# Fitting a nanobody to a carboxymuconolactone decarboxylase-like protein

The target is a bacterial protein containing a carboxymuconolactone decarboxylase-like domain, and the sequence used here may be just one domain of it. The site is a largely helical surface, bordered by an N-terminal loop, where charged and nonpolar side chains lie close together.

Target sequence: MTVWKQEPIAEYKEFIRAFPELSERFSELIGKIMSQPKLDKKHKELIILALLAAQQFESGFKFHVKEAQNWGASREEILEAVSLLLPYGNVSSFLKSIWWLKDLGVI

Starting nanobody: QVQLVESGGGLVRTGGSLRLSCAASGSNRVIYAMKWYRQAPGLQREWIATIRTVGSIDYASSVEGRFTGSRENEETVYLYLNNLEPEDTAVYYCEVKYFAAYEDYWGQGTQVTVSS

Computed backbone of the complex, before any changes:
């Protein structure tokens, strides 16, 4: 059994504590979106981490880098996803993402 | 594939106690909550308790004070049924909810019968 169980990020845990019913519905919505069949889990996770990088959401980005790895994304695939920020995001988001990948030990 | 196994049901007299357990296996996803329901013959399934991985345990008013949920580990929960009455006779079901998952997973149920 591949082990990739990640606890929700601290921000999400506070969401659960404050809004138990709303967070349950939101978690189900995430599940429904992620279960759509045409784009596999790895590529969905690569898109998600790039979106979160563009928003400079560090904890979310780090969580989804690990999720991408759990679905088989290589170091090189993650770097390519992040590189798209250069022309289609911004330089500061790209540089932050490189720093965060170093913090995670990906690079 | 996900499997849920409920156990601990049986026949007890009024005023007796039972411990139900539910164990989930077959997934590498994080469990968000495990929920208990019951269904008496001819009635709709009734929510009993929700045991979340974060936060407090919620109970239906019909069992508050008599039933206590607890979490053994990430994949196993218990439901302690105390001061049982004939009205508690039902098949008790466990449901597991995985974080960021849409599909609901249910066990086959465990029968609880409370005699006079």
């Amino acid at each position: 059994m591949t082990v990739w169980k990640q606890e929700p990020i601290a921000e999400y845990k506070e969401f659960i504590r404050a809004f138990p019913e709303l967070s349950e519905r939101f978690s189900e919505l995430i599940g429904k979106i992620m279960s759509q069949p045409k784009l596999d889990k790895k590529h969905k996770e690569l898109i998600i981490l790039a979106l979160l990088a563009a928003q400079q959401f560090e904890s979310g980005f780090k969580f989804h880098v690990k999720e991408a790895q759990n679905w088989g994304a290589s170091r090189e695939e993650i770097l390519e996803a992040v590189s798209l920020l250069l022309p289609y995001g911004n330089v500061s988001s790209f540089l932050k993402s490189i720093w965060w990948l170093k913090d995670l030990g990906v690079i | 594939q996900v499997q849920l196994v409920e156990s601990g049901g049986g026949l007890v007299r009024t005023g007796g106690s039972l411990r139900l357990s539910c164990a989930a296996s077959g997934s590498n996803r994080v469990i968000y909550a495990m929920k208990w329901y019951r269904q008496a013959p001819g009635l709709q399934r009734e929510w009993i308790a929700t045991i979340r991985t974060v936060g407090s345990i919620d109970y239906a008013s019909s069992v508050e004070g008599r039933f206590t949920g607890s979490r053994e580990n990430e994949e196993t929960v218990y439901l302690y049924l105390n001061n049982l009455e004939p009205e508690d006779t039902a098949v008790y079901y466990c449901e597991v909810k995985y974080f960021a998952a849409y599909e609901d997973y249910w066990g086959q149920g465990t029968q609880v019968t409370v005699s006079s």

Residues are numbered sequentially along each chain, without an antibody numbering scheme. Every structure and outcome below is a computed prediction, and no binding was measured.

In the starting complex, the binder's first hypervariable loop, CDR1, sets Tyr32 against target Ile16 and Glu24 and pairs Lys35 with the same glutamate. CDR2 extends Arg52 to target Pro20 and Glu21. CDR3 supplies Lys97, Phe99, Ala100 and Tyr102, whose target partners range from Pro8 to Lys32. Each variant is made from, and compared with, the working design, meaning the best design so far.

## 1. N28G+F99A+Y102R

This combination is predicted to diminish binding sharply. In the working design, binder Phe99 rests against target Pro8 and Tyr12, binder Tyr102 covers target Glu28, Gly31 and Lys32, and binder Asn28 grazes the N-terminal loop. The variant cannot be placed reliably on the target. Losing both aromatic rings is a plausible cause, although the substitutions cannot be judged separately.

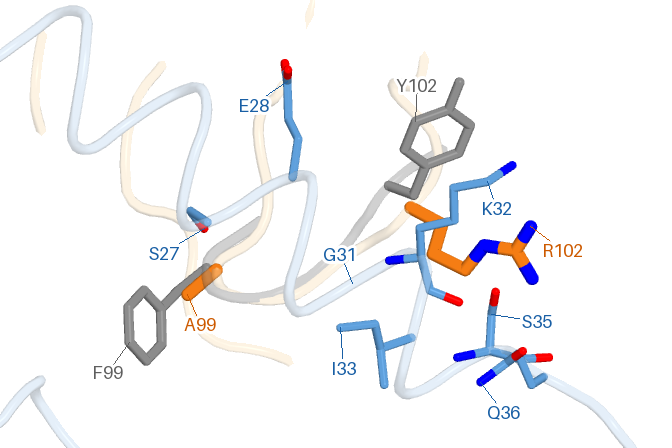
Y102R and F99A overlaid on the earlier design's pose near target Glu28, Gly31 and Lys32, with old side chains gray, new ones orange and target residues blue. In every panel, a dashed line is a polar contact in that particular model; the text counts only contacts that most of the models share.

## 2. A100G

A100G is computed to be unfavorable. Binder Ala100 touches target Ile30 and hydrogen-bonds through its backbone to target Ser27, whereas glycine only brushes them. Binder Phe99 gains contact with target Ser27, but the salt bridge from framework Glu74 to target Lys5 disappears. Removing the methyl group probably costs nonpolar contact and loosens CDR3.

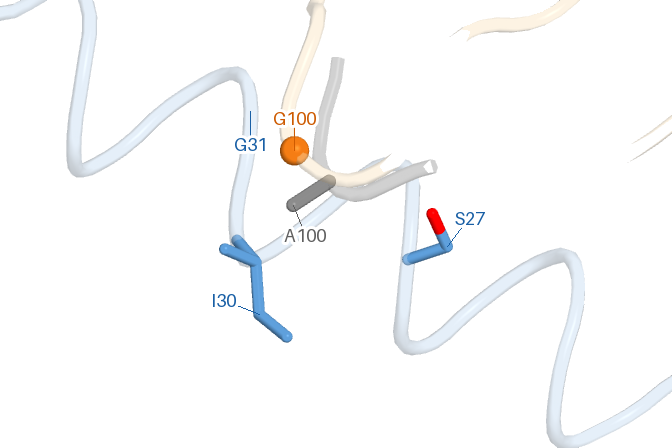
A100G beside target Ser27, Ile30 and Gly31.

## 3. A100L+A101H+Y102N

Together, these CDR3 substitutions are predicted to diminish binding. They enlarge binder Ala100 and Ala101, which face the target helix around Ser27, and exchange the broad ring of binder Tyr102 for a small amide. No dependable binding geometry emerges, so the contacts cannot show which change matters.

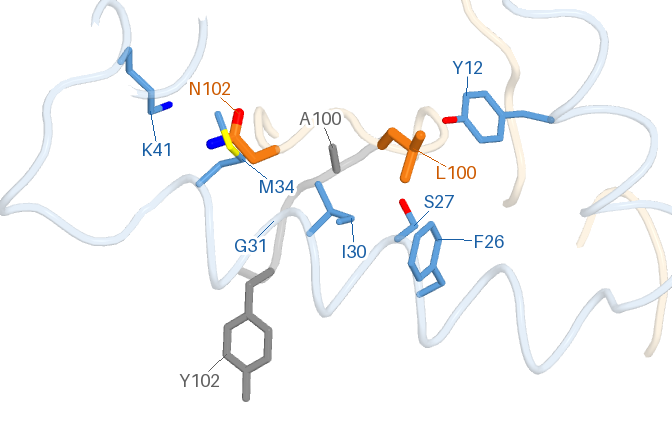
A100L and Y102N with target Tyr12, Ser27, Ile30, Gly31 and Met34.

## 4. A100L

On its own, A100L is computed to be unfavorable. Leucine might seem a natural partner for target Ile30, yet the defined contacts of alanine give way to an uncertain placement of the whole binder. Its branched, wholly nonpolar side chain may fit poorly against this helix. This substitution could be enough to explain the previous result.

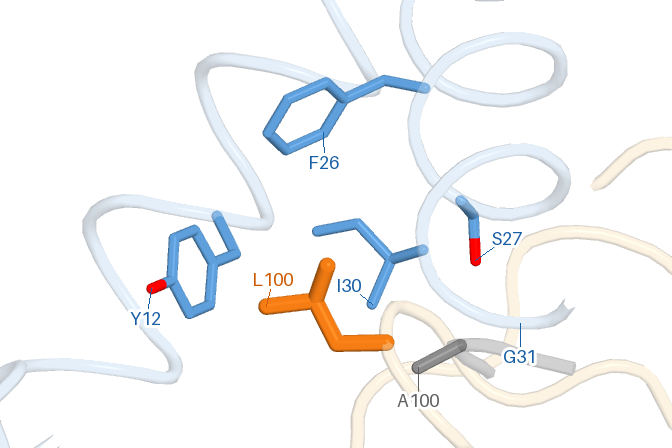
A100L near target Tyr12, Phe26, Ser27 and Ile30.

## 5. Y32I

Y32I is predicted to diminish binding greatly. Binder Tyr32 lies against target Ile16 and Glu24, and hydrogen-bonds to target Ser23 and the backbone of Pro20 and Glu24. With isoleucine, the complex is no longer well defined. The position appears to need more than hydrophobicity, since isoleucine offers neither a flat ring nor a hydroxyl.

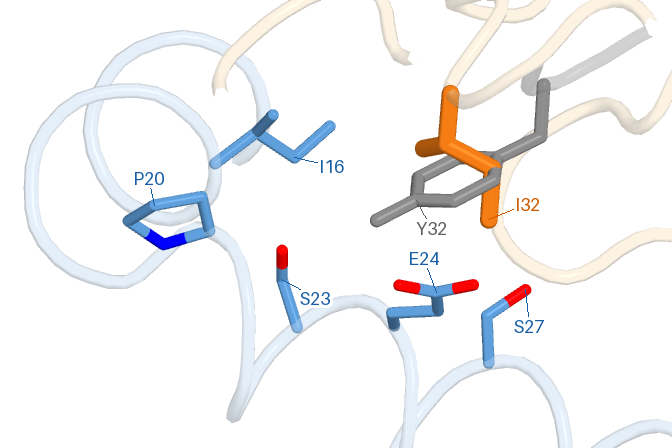
Y32I among target Ile16, Pro20, Ser23 and Glu24.

## 6. K35L

The CDR1 substitution K35L is computed to be unfavorable. Binder Lys35 forms a salt bridge with target Glu24 while sitting near the like charge of target Arg25. Leucine removes both attraction and repulsion, and the variant finds no convincing orientation. The attraction seems to matter more.

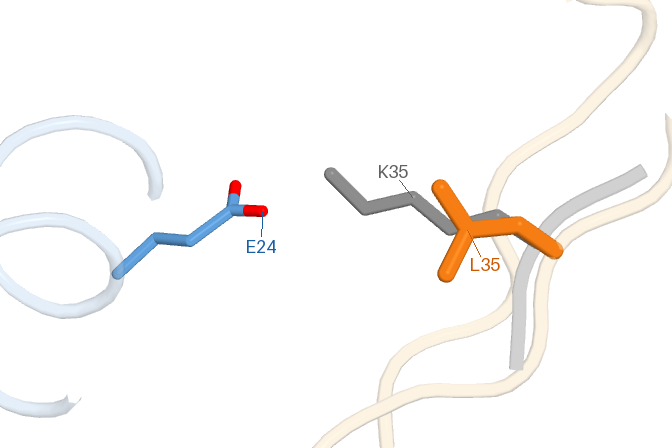
K35L opposite target Glu24.

## 7. K35E

Reversing the charge with K35E is predicted to diminish binding. A glutamate could in principle pair with target Arg25, but it would also face target Glu24, the partner of the original lysine. The binder's placement is again uncertain. Read alongside K35L, this suggests that the acidic neighbor sets the preference here.

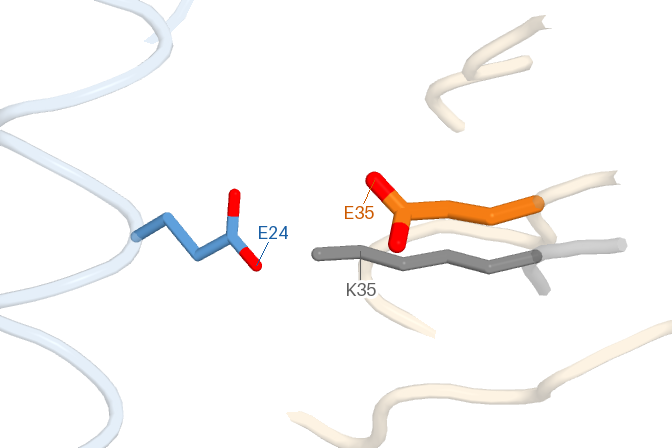
K35E opposite target Glu24.

## 8. G26A+K97R+A100L

This variant is computed to be strongly unfavorable. Binder Gly26 has no persistent target contact, while binder Lys97 pairs with target Glu28. Arginine keeps that positive charge but alters its reach and shape. The setback exceeds that of A100L alone, suggesting an added cost from G26A, K97R or both, but the modelled complex is too uncertain to explain it.

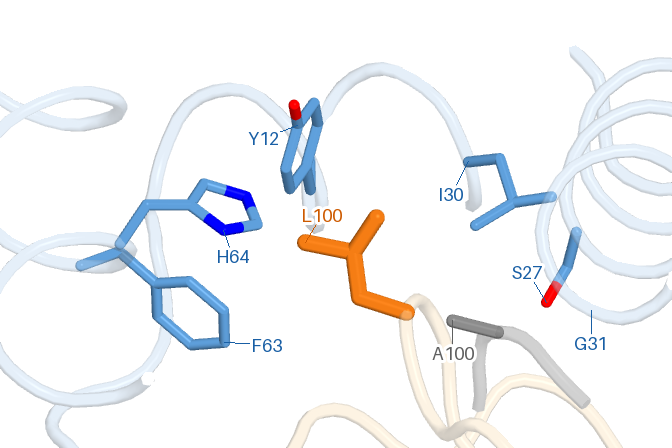
A100L with target Tyr12, Ser27, Ile30 and Phe63.

## 9. S27G+N28Q+A100R

These substitutions are predicted to boost binding, and all three enter the working design. Binder Arg100 keeps alanine's backbone hydrogen bond to target Ser27 and its contact with Ile30. It also reaches target Phe63 and forms salt bridges with target Glu45 and Glu67. Unlike leucine, arginine has a slender stem that can cross a nonpolar patch and deliver a charge beyond it.

Elsewhere, binder Arg29 pairs with target Glu67, binder Phe99 meets target Phe63 and binder Tyr32 settles against target Ser23, while binder Glu74 loses its bridge to target Lys5. Binder positions 27 and 28 only skim the target's N-terminus before and after. The contacts thus point to A100R, although its effect is not isolated.

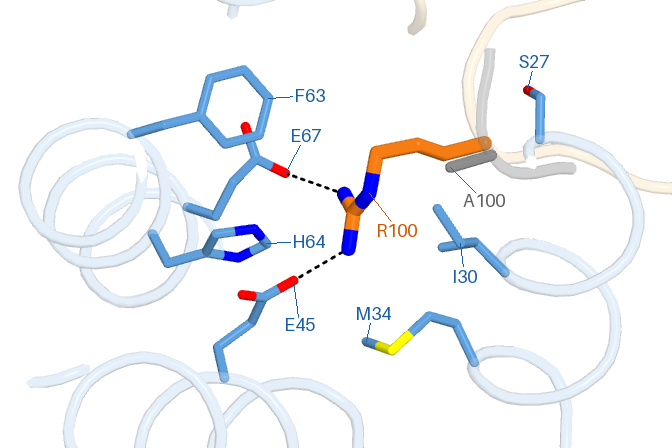
A100R with target Ser27, Ile30, Glu45, Phe63 and Glu67.

## 10. Q28N+R29Y+R100A

This partial reversion, combined with a tyrosine in CDR1, is computed to be highly unfavorable. Binder Ala100 retains target Ser27 and Ile30 but cannot reach Phe63 or the glutamates. Binder Tyr29 lies against target Phe63 and Glu67, replacing a salt bridge with a hydrogen bond, and binder Asn28 meets target Gln6.

The binder shifts, so that its Val30 gains contacts while its Tyr32 loses hydrogen bonds to target Pro20 and Ser23. The new packing apparently cannot make up for these losses and the withdrawal of both arginines from the acidic patch.

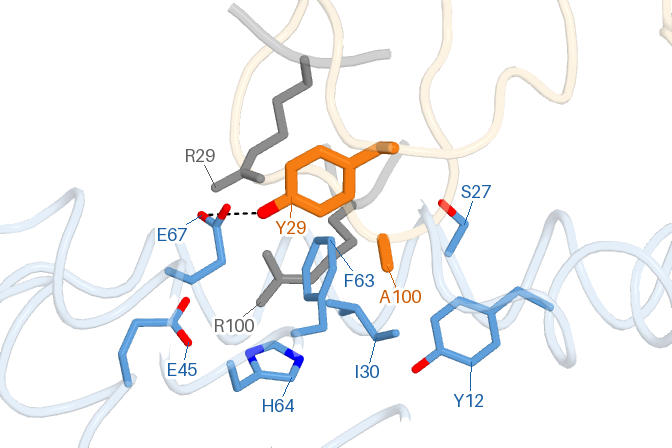
R100A and R29Y near target Ile30, Glu45, Phe63 and Glu67.

## 11. V30F+K35D+K97R

This set is predicted to diminish binding. Binder Phe30 lies along target Gln6, Glu7 and Pro8, where valine touched Lys5 and Glu7. Binder Asp35 makes no lasting contact, and position 97, now arginine, switches from target Glu28 to Glu24. Although binder Glu74 regains target Lys5, the poorer charge pairing along the helix may account for the result.

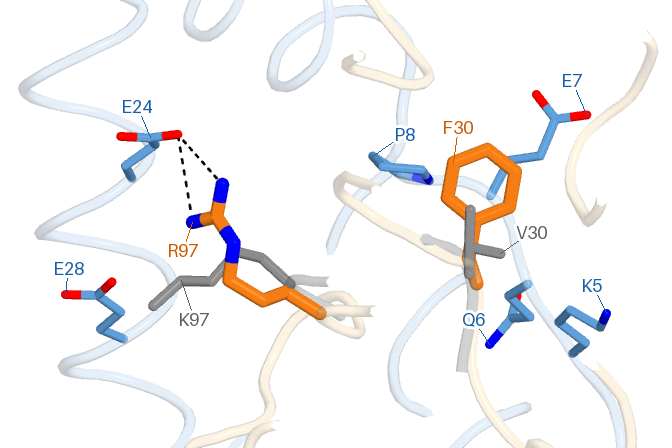
V30F and K97R with target Gln6, Glu7, Pro8, Glu24 and Glu28.

## 12. K35L+Y98L+Y102K

The combination is computed to be markedly unfavorable, and it yields no trustworthy complex. K35L is already costly alone in the starting design. Binder Tyr98 has only a glancing contact with target Ser27, but binder Tyr102 spans target Glu28, Gly31, Lys32 and Ser35. A lysine there gives up the ring and may be repelled by target Lys32.

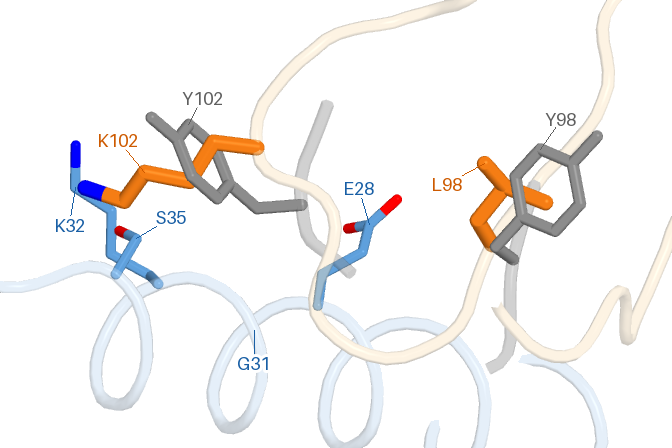
Y102K and Y98L overlaid on the earlier design's pose beside target Glu28, Gly31, Lys32 and Ser35.

## 13. Y98S+F99I+R100G

Shrinking these CDR3 side chains is predicted to diminish binding severely. Binder Ser98 has no stable partner, and binder Ile99 keeps target Pro8 and Tyr12 while trading Phe63 for Ile30. Binder Gly100 loses both the salt bridges and the backbone hydrogen bond.

The disturbance extends to CDR1, where Arg29 releases target Glu67 and Tyr32 loses its hold on target Ile16 and Pro20. Removal of the arginine is a likely contributor, and new contacts from binder Gln28 to target Asn70 and Trp71 evidently do not compensate.

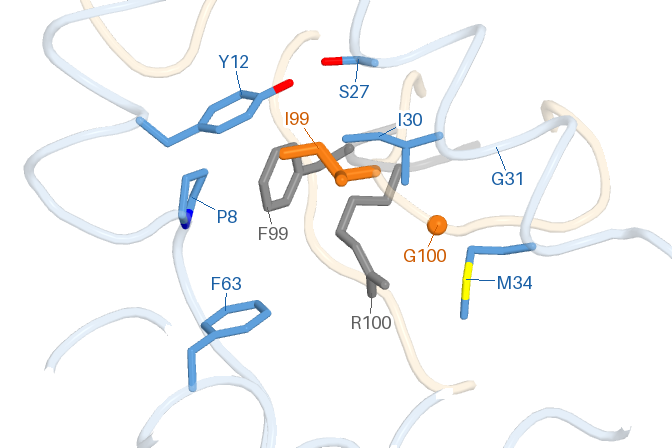
R100G and F99I with target Pro8, Tyr12, Ile30 and Phe63.

## 14. R52F

R52F, in CDR2, is computed to be unfavorable. Phenylalanine preserves the contact with target Pro20 but cannot reproduce arginine's salt bridge to target Glu21. Binder Tyr102 also loses touch with target Glu28. A side chain offering both a hydrocarbon surface and a positive charge seems better suited to this spot.

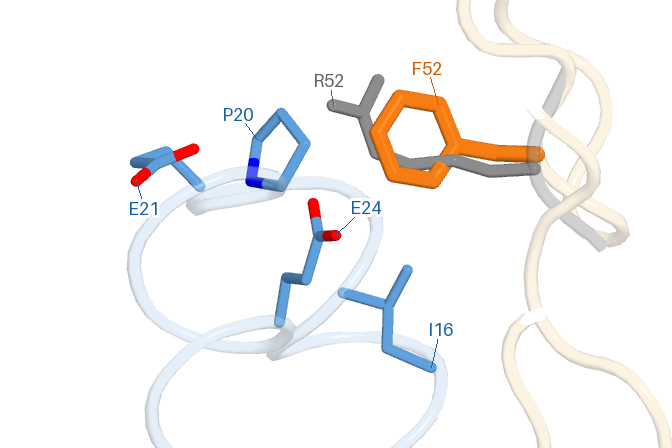
R52F near target Ile16, Pro20, Glu21 and Glu24.

## 15. G55M+R100V+A101L

This variant is predicted to diminish binding substantially. Binder Gly55 and Ala101 make only marginal contacts, with target Arg17 and the helix around target Glu28 respectively. Valine at binder position 100 has neither the length nor the charge to engage target Glu45 and Glu67. That loss is a reasonable suspect, but the variant's orientation is unresolved and the added bulk elsewhere may also interfere.

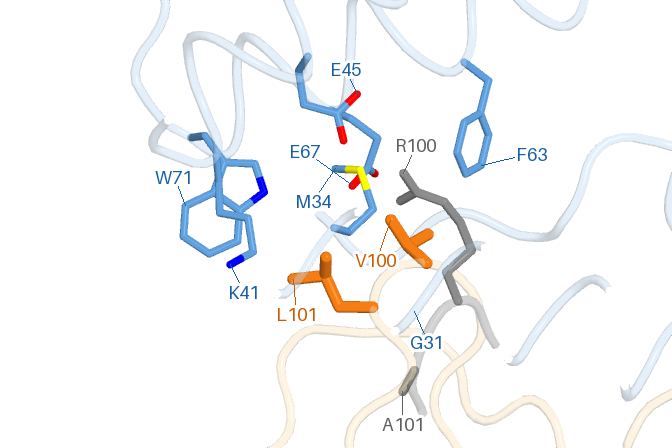
R100V and A101L with target Gly31, Met34, Glu45, Phe63 and Glu67.

## 16. G27D+K35Y+R100S

Jointly, these substitutions are computed to be very unfavorable. They remove the binder's cationic partners for target Glu24 and for the Glu45–Glu67 patch reached from position 100, while adding an acid where binder Gly27 grazed target Lys5. No reliable arrangement results, consistent with a poorer charge match to these acidic surfaces.

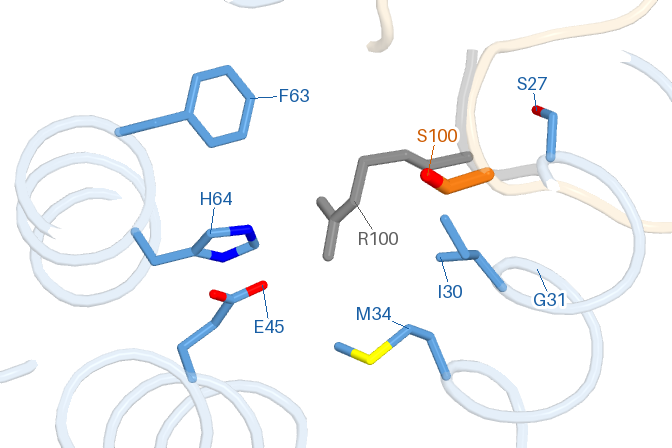
R100S near target Ser27, Ile30, Glu45 and Phe63.

## 17. V54W

V54W is predicted to boost binding and is carried forward. In CDR2, Val54 touches target Lys13, Ile16 and Arg17. Tryptophan keeps the first two, leaves the arginine and extends to target Glu7 and Pro8. Its broad indole ring appears to bridge the helix and the N-terminal loop, which probably outweighs the lost hydrogen bond from binder Tyr32 to the backbone of target Pro20.

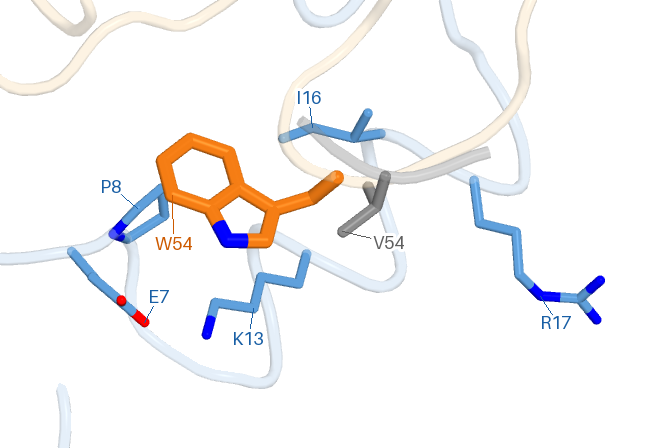
V54W with target Glu7, Pro8, Lys13, Ile16 and Arg17.

## The resulting design

The best design overall carries S27G+N28Q+V54W+A100R. It is computed to be far more favorable than the starting nanobody, with moderate confidence in the predicted interface.

Final sequence: QVQLVESGGGLVRTGGSLRLSCAASGGQRVIYAMKWYRQAPGLQREWIATIRTWGSIDYASSVEGRFTGSRENEETVYLYLNNLEPEDTAVYYCEVKYFRAYEDYWGQGTQVTVSS

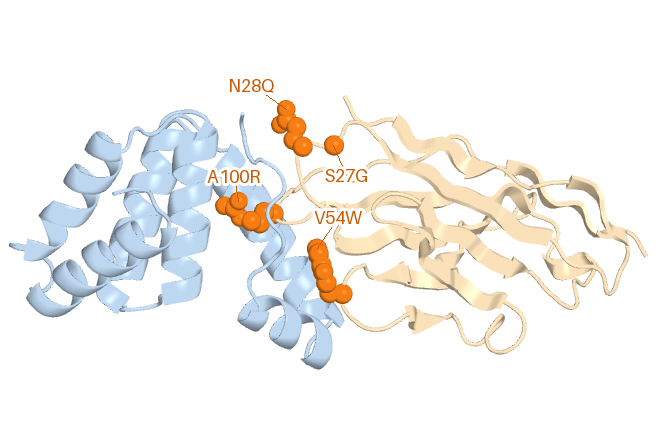
The whole final complex, with the target pale blue, the binder pale orange and side chains that differ from the start as orange spheres.

## What this target wants from a binder

The predictions favor positive side chains opposite the target's glutamates. Binder Lys35 pairs with target Glu24, binder Lys97 with target Glu28, and binder Arg29 with target Glu67. Binder position 100 appears best served by a long, flexible cation that passes target Ile30 and Phe63 to reach Glu45 and Glu67. Arginine is also preferred to phenylalanine at binder position 52, although its salt bridge is absent from the final model.

Aromatic residues supply much of the remaining fit. Single substitutions support a hydrogen-bonding tyrosine at binder position 32 and a broad tryptophan at 54. Binder Phe99, against target Pro8, Tyr12 and Phe63, and binder Tyr102, over target Gly31 and Lys32, also look worth keeping, though they were changed only in combinations.

The predictions argue against leucine or an acid at binder position 35, an aliphatic replacement for its Tyr32, and glycine or branched nonpolar residues at its position 100. They favor added bulk where it reaches new target surface while leaving the main charge pairs in place.